Tuning a nanobody against a CooT family nickel-binding protein

The starting design is a 120-residue nanobody that lays all three of its binding loops across the strands of its target, a CooT family nickel-binding protein from Chloroflexota. Every structure and outcome here is a prediction from a structural model, and none has been checked by experiment.

Target sequence: MCLSNIFYVDSNGQQQEVMRDVAWMEAHDNGFLFVGLLGEQKFVQGEVRTIDFMDKHSVVLGVNIARHEQVSHASF

Starting nanobody: QVQLQESGGGLVQPGGSLRLSCAASGSTSGPLSMGWYRQTPGNQRELVATIIGSRLILYADSLKGRFTISRENAENTVYLQMNSLKPEDTAIYYCKYTKPTGFLDTADYWGQGTQVTVSS

Structure prediction before any mutation:
Amino acid sequence: MCLSNIFYVDSNGQQQEVMRDVAWMEAHDNGFLFVGLLGEQKFVQGEVRTIDFMDKHSVVLGVNIARHEQVSHASF
Amino acid sequence: QVQLQESGGGLVQPGGSLRLSCAASGSTSGPLSMGWYRQTPGNQRELVATIIGSRLILYADSLKGRFTISRENAENTVYLQMNSLKPEDTAIYYCKYTKPTGFLDTADYWGQGTQVTVSS
């Protein structure tokens, strides 16, 4: 069984490790709750950027991305 | 902003049972975790049982099998069923509620505590 490690990329592009050996995660409010096998828990505000199931067994979060309004095309 | 209402404590004979309840109120979207701690005179608060997220339940090893934590479907109320009570279970039982408050920040909210006394 391969446990996952959680990383966060900030607005400057810097990546940091948030938590190791995570057993499960779930959405909560504007972020995620991460829980280890021994009941360690952390909450991280953000959105999922990448999940690597095969090589790294990692979840990378980042800042919430603002949604853009759809822009109508102007006439030529 | 979260308020906790505990109930169900009291005096009981050894071997008896009690059911504690804790209801959370206020503007919440549900807790990250919610559970019970207890404190005996001269000691720090210790974990009794907690529910983490939607499905993980943890018990203190020494209490496993005698106590059961459960939650109402609405996630705002937790119960502690305490069976086969012993004098050493005498303590103040506190409800704890944990929620997010910022990027990596959480806040813990505690109830006022409810006294459980097990005495012959």
């Amino acid at each position: 069984m391969c446990l996952s490690n959680i990383f966060y990329v900030d607005s400057n592009g810097q990546q940091q490790e948030v938590m190791r050996d995570v057993a499960w995660m779930e959405a909560h409010d504007n972020g995620f709750l991460f829980v280890g096998l021994l009941g360690e828990q952390k909450f991280v505000q953000g959105e999922v950027r990448t999940i690597d199931f095969m090589d790294k067994h990692s979840v990378v979060l980042g800042v919430n991305i603002a949604r853009h309004e759809q822009v109508s095309h102007a006439s030529f | 902003q979260v308020q906790l209402q505990e109930s169900g404590g009291g005096l009981v004979q050894p071997g008896g049972s009690l059911r504690l309840s804790c209801a959370a109120s206020g503007s919440t979207s549900g807790p990250l975790s919610m559970g019970w701690y207890r404190q005996t005179p001269g000691n720090q608060r210790e974990l009794v049982a907690t529910i983490i997220g939607s499905r993980l339940i943890l018990y203190a090893d020494s209490l496993k099998g005698r106590f059961t934590i459960s939650r109402e479907n609405a996630e705002n109320t937790v119960y502690l069923q305490m069976n086969s009570l012993k004098p050493e279970d005498t303590a103040i039982y506190y409800c704890k509620y944990t929620k997010p408050t910022g990027f990596l920040d959480t806040a813990d909210y505690w109830g006022q505590g409810t006294q459980v006394t097990v005495s012959s």

Residues are numbered sequentially along each chain, not by an antibody scheme. In CDR1, Leu32 rests against the target's His28, Leu33 and Phe43, flanked by hydrogen-bonding neighbours. CDR2 covers target Trp24, Glu26, Val35, Gly39 and Gln41. CDR3 runs along the target strand from Phe43 to Gln45, where the nanobody's Phe103 pairs backbone to backbone with Gln45. Each candidate is compared with the parent sequence, meaning the best design so far.

The first candidate, L104G in CDR3, is expected to reduce affinity. Leu104 lies against target Val44, and glycine has no side chain to offer there. The variant cannot be placed reliably on the target, so lost packing and a floppier loop are only plausible explanations.

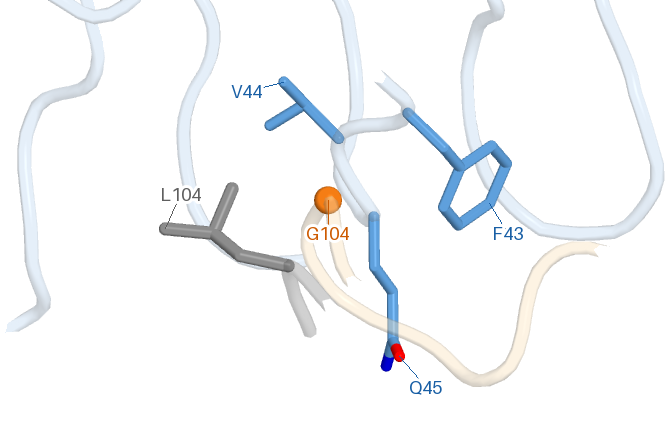
L104G laid onto the parent's pose near target Phe43, Val44 and Gln45, with the old side chain gray, the new residue orange and the target blue. Each close-up shows one of several predicted models, with close polar atoms joined by dashes; the description keeps to bonds found in a majority of the models.

G53V/L104K is predicted to be deleterious. In the parent sequence, Gly53 of CDR2 just brushes target Glu26 and Leu33. Valine adds branched bulk there, while lysine brings a charge to the position beside hydrophobic target Val44. No dependable binding mode emerges, and either change could be responsible.

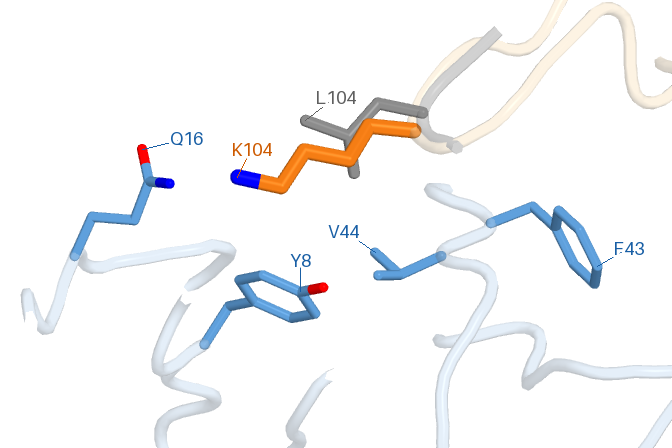
L104K with target Tyr8, Gln16, Phe43 and Val44.

Pairing S33R with G53Y is expected to lower affinity. Ser33 in CDR1 hydrogen bonds to target Gln41, and both changes put very large residues in place of small ones. Crowding is a reasonable guess, though the modelled complex is too uncertain to show it.

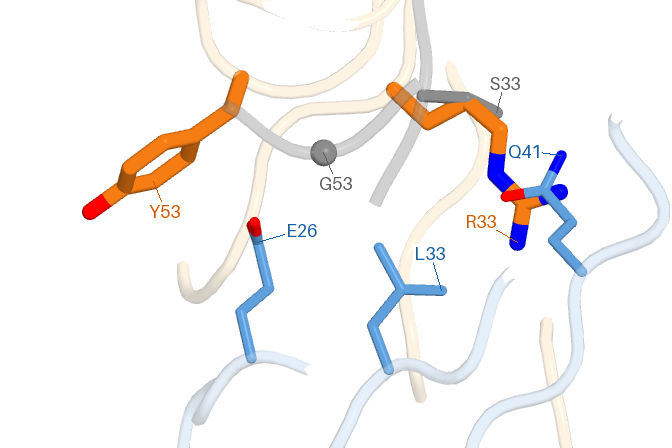
S33R/G53Y laid onto the parent's pose, with target Glu26, Leu33 and Gln41.

For S33K alone, the prediction is also deleterious. Lysine can donate hydrogen bonds, but its long, charged side chain probably cannot reproduce serine's short link to target Gln41. Where it actually settles is unresolved.

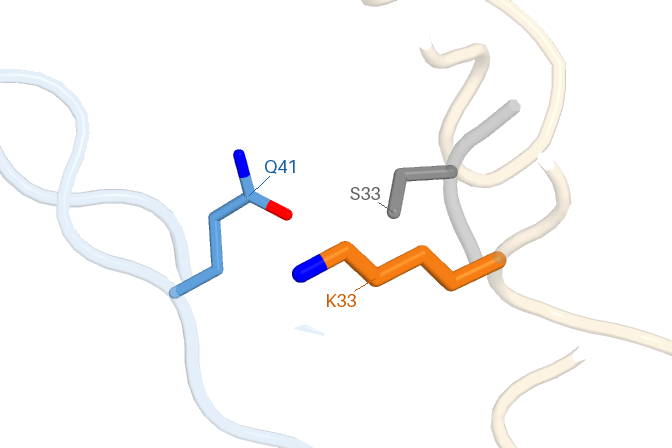
S33K beside target Gln41.

The candidate P31R/S54D is expected to reduce affinity. In the parent, the backbone of CDR1's Pro31 hydrogen bonds to target His28, and CDR2's Ser54 holds target Glu26 through both backbone and side chain. Aspartate might repel that glutamate, and losing proline might loosen CDR1. With two changes and no trustworthy pose, these possibilities cannot be separated.

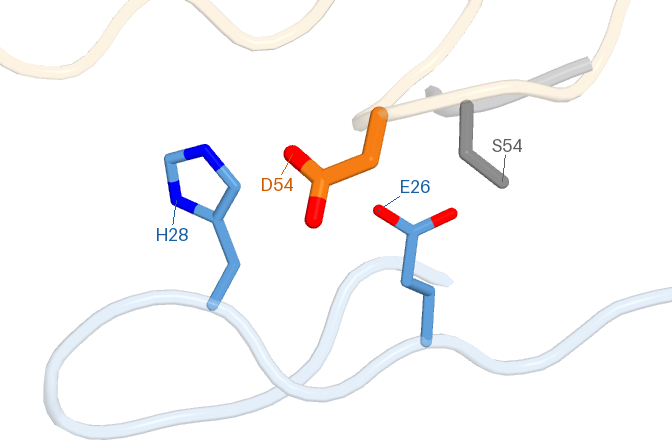
S54D with target Glu26 and His28.

G53S is predicted to be deleterious. Serine is a modest addition next to target Glu26 and Leu33, so the result suggests that this part of CDR2 has little room or needs a backbone shape that favors glycine. The variant's contacts are too uncertain to say which.

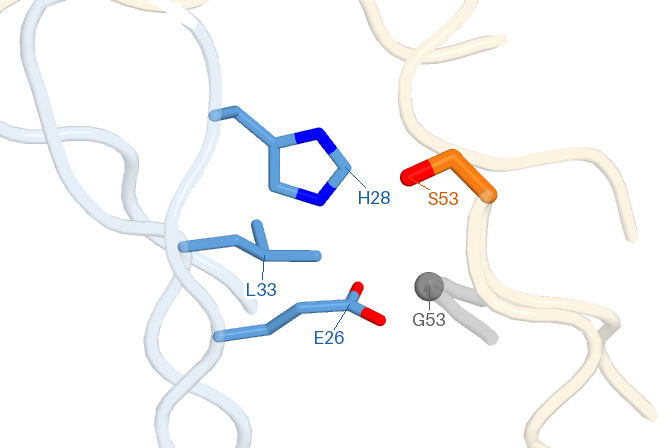
G53S with target Glu26, His28 and Leu33.

Reduced affinity is expected from G30A/L32F, both in CDR1. Gly30 bonds through its backbone to target His28, and Leu32 fits among target His28, Leu33 and Phe43. A rigid ring may suit that spot less well than leucine, but the alanine could also matter, and the candidate has no well-defined placement.

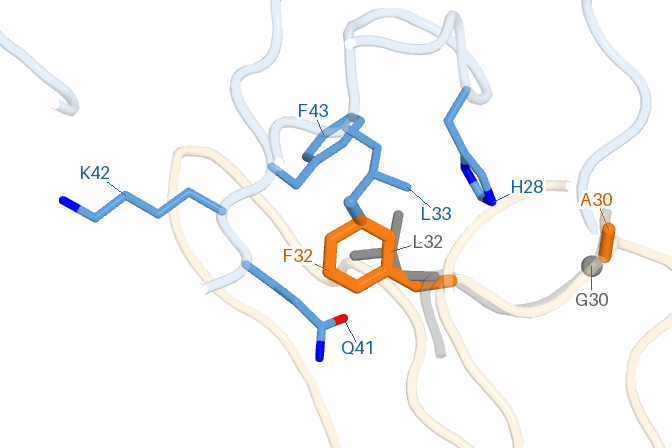
G30A/L32F with target His28, Leu33, Gln41, Lys42 and Phe43.

S29T in CDR1 is predicted to be neutral. Ser29 hydrogen bonds to Asp29 in a target loop. Threonine keeps a hydroxyl, although the pose is too doubtful to confirm that the bond survives. The starting design remains the parent sequence.

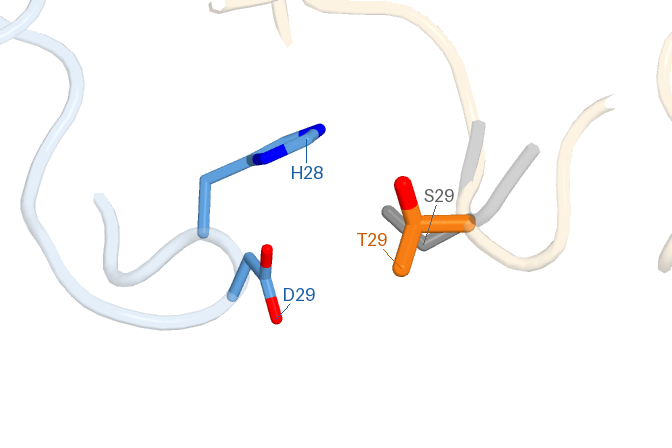
S29T with target His28 and Asp29.

I52Y in CDR2 is expected to enhance affinity greatly. Ile52 sits against target Val35, Gly39 and Gln41. Tyrosine keeps these contacts and adds a hydrogen bond to the backbone of Gly39, so it seems to suit a patch that offers both a surface for its ring and a partner for its hydroxyl. Elsewhere, the nanobody's Leu56 comes to rest on target Val35, while Ser29 loses its bond to target Asp29. This candidate becomes the parent sequence.

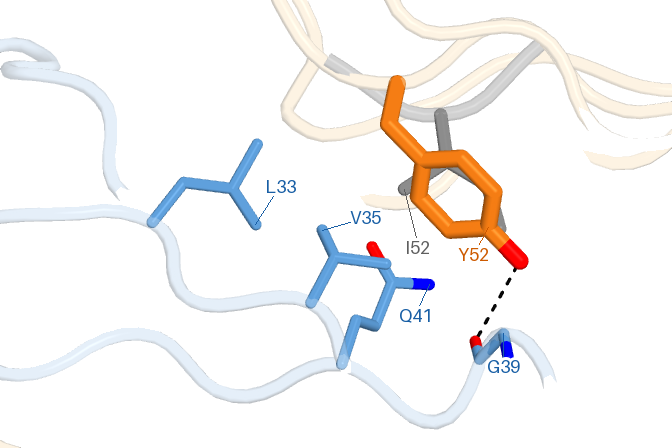
I52Y with target Leu33, Val35, Gly39 and Gln41.

P31E/Y52S is predicted to be strongly deleterious. Pro31 now only grazes target His28, whereas Tyr52 supplies broad packing and the bond to target Gly39. Serine is probably too short to do either job. That makes Y52S the likelier culprit, but the variant cannot be positioned with confidence and the glutamate may contribute.

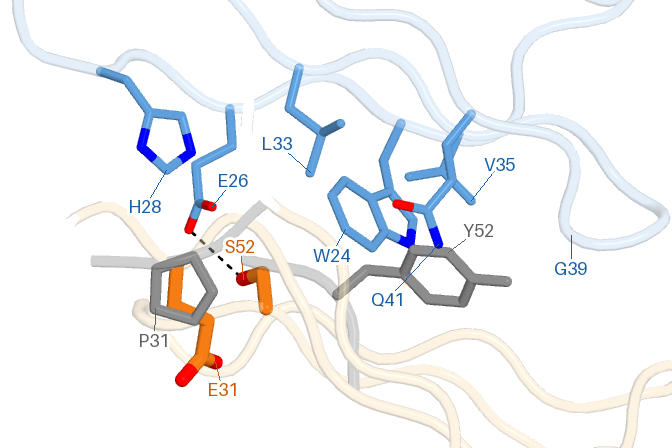
P31E/Y52S with target residues including His28, Val35, Gly39 and Gln41.

In CDR3, G102D/F103M is expected to reduce affinity. Methionine keeps Phe103's contact with target Tyr8 and its backbone bond to target Gln45, but no longer packs against Gln45. Gly102 skims target Phe43 and Gln45, while aspartate skims only Gln45. A flat ring may cover this surface better than a flexible chain, although the cost could also come from replacing the glycine.

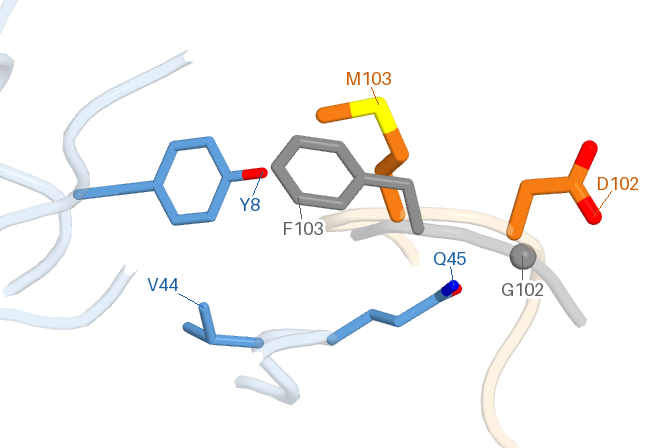
G102D/F103M with target Tyr8, Val44 and Gln45.

The pair L56F/P100A is predicted to be beneficial. In CDR2, Leu56 touches target Trp24 and Val35, and phenylalanine extends that coverage to Ala23. In CDR3, alanine keeps Pro100's contact with target Phe43 but gives up His28. Fuller burial of the hydrophobic patch is an appealing explanation, yet neither change is tested alone. Both are carried forward.

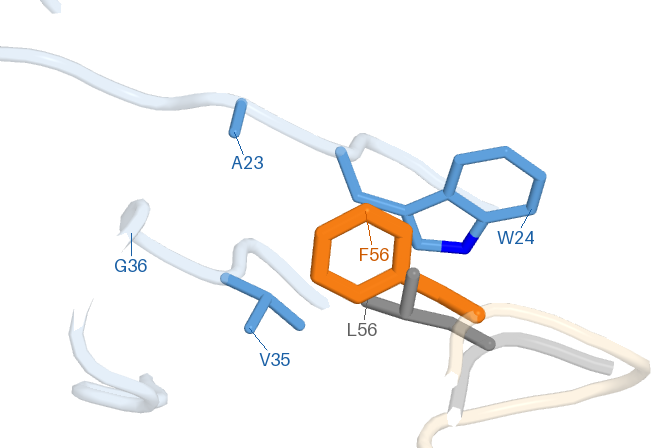
L56F with target Ala23, Trp24, Val35 and Gly36.

G30N is expected to leave affinity about the same. Asparagine preserves the backbone hydrogen bond to target His28 and also leans against that residue. The extra contact brings no evident gain, so the parent sequence keeps glycine.

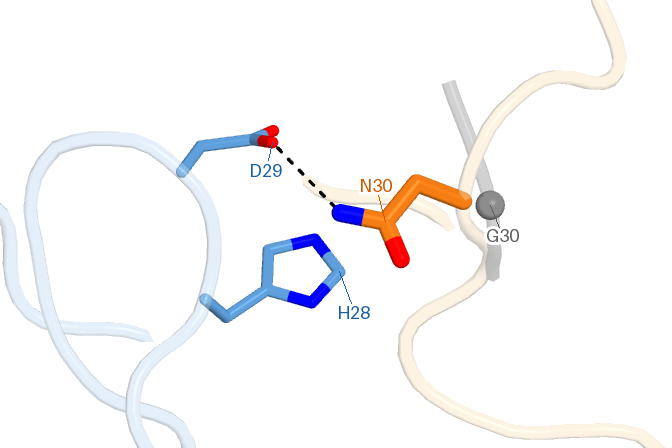
G30N with target His28 and Asp29.

For S29G, the prediction is neutral. Ser29 by now makes only glancing contact with target Asp29, and glycine makes no lasting contact at all, so there seems little to lose. The nanobody's Leu58 picks up a contact with target Leu38 without shifting the outcome, and the change is not kept.

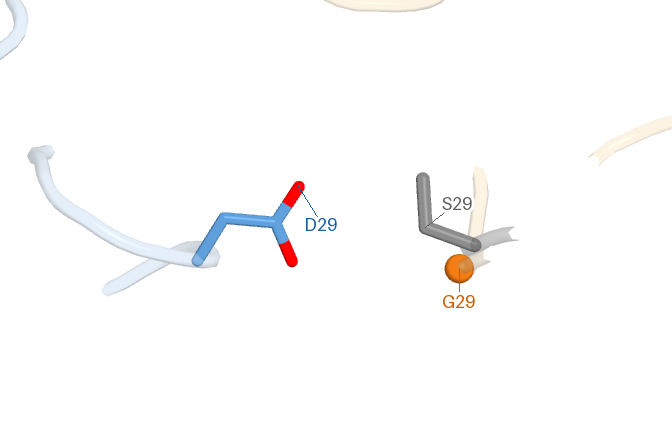
S29G beside target Asp29.

Y52F/T98L is expected to reduce affinity. Phenylalanine retains Tyr52's packing but lacks the hydroxyl for target Gly39. Likewise, leucine in CDR3 still touches target Gln41 but loses the hydrogen bond that Thr98 makes to it. Packing alone appears insufficient on this partly polar patch, though the cost cannot be divided between the two changes.

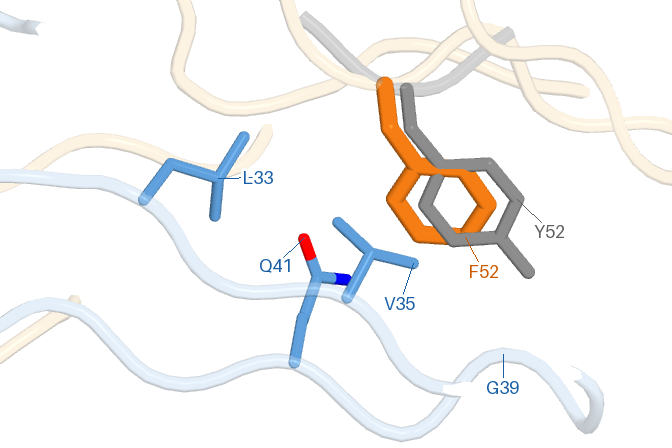
Y52F with target Leu33, Val35, Gly39 and Gln41.

L104S is predicted to be beneficial. Serine still contacts target Val44, and its neighbours engage more fully: Phe103 now also rests on Val44, and the backbone of Gly102 hydrogen bonds to target Gln45. In CDR2, Leu58 meets target Leu38. A smaller side chain may let CDR3 settle closer to the strand, whereas glycine, tried on the starting design, perhaps removes too much contact or adds too much flexibility. Ser104 joins the parent sequence.

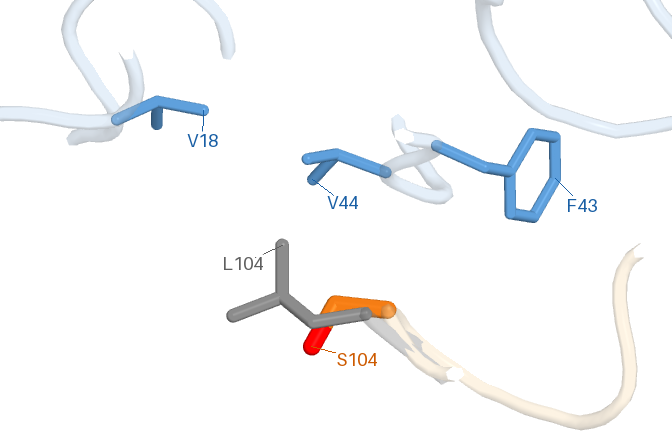
L104S with target Val18, Phe43 and Val44.

With F103N, affinity is expected to fall. Phe103 spans target Tyr8, Val44 and Gln45, but asparagine hardly reaches even Gln45. The backbone bonds from nanobody positions 102 and 103 to that residue disappear too, suggesting that side-chain packing holds the loop where its backbone can pair with the target.

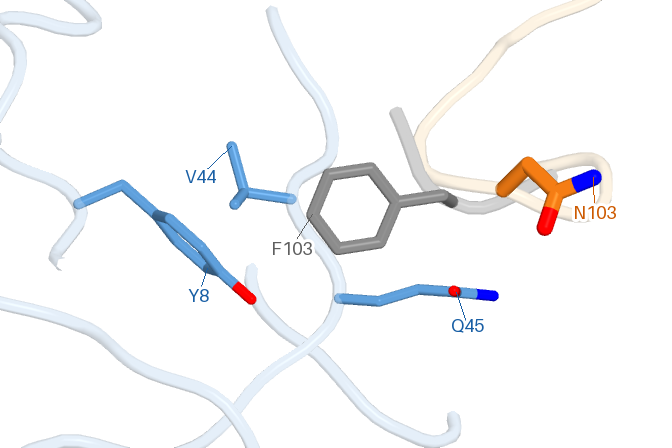
F103N with target Tyr8, Val44 and Gln45.

G30D is predicted to be neutral. In this parent, Gly30 only brushes target His28, and aspartate does the same. The contact between nanobody Leu58 and target Leu38 drops away at no apparent cost. The parent sequence is unchanged.

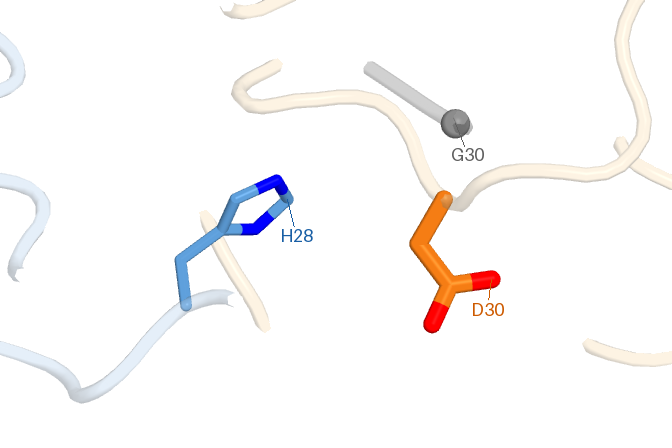
G30D beside target His28.

The best design overall is I52Y/L56F/P100A/L104S. Its interface is modelled with confidence, and it is expected to have much higher affinity than the starting nanobody.

Final nanobody: QVQLQESGGGLVQPGGSLRLSCAASGSTSGPLSMGWYRQTPGNQRELVATIYGSRFILYADSLKGRFTISRENAENTVYLQMNSLKPEDTAIYYCKYTKATGFSDTADYWGQGTQVTVSS

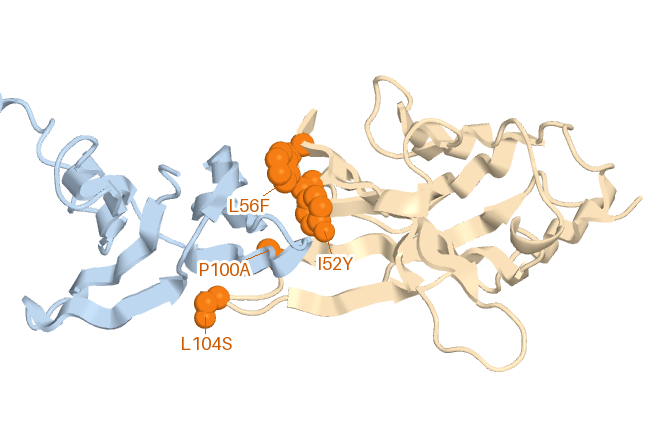
The whole final complex, with the target pale blue, the nanobody pale orange and the side chains that differ from the start as orange spheres.

Against this target, the predictions favor aromatic side chains spread over the strands and backed by well-placed hydrogen bonds. The clearest preference is for tyrosine at nanobody position 52, covering target Val35, Gly39 and Gln41 while bonding to the Gly39 backbone. Phenylalanine at 103 covers target Tyr8, Val44 and Gln45 and appears to support backbone pairing, helped by a small serine at 104. Phenylalanine at 56, on the hydrophobic patch around target Trp24, is favored together with alanine at 100.

Around these positions, the predictions favor keeping the nanobody's Leu32 against target His28, Leu33 and Phe43, short hydroxyl side chains at 33 and 54 for target Gln41 and Glu26, and glycine at 53. The evidence for 32 and 54 comes only from paired changes. Nanobody positions 29 and 30 tolerate the changes tried but gain nothing from them. The predictions argue against a long, positive side chain at 33, added bulk at 53, a small polar residue at 103, glycine at 104 and, on paired evidence, giving up either the ring or the hydroxyl of Tyr52.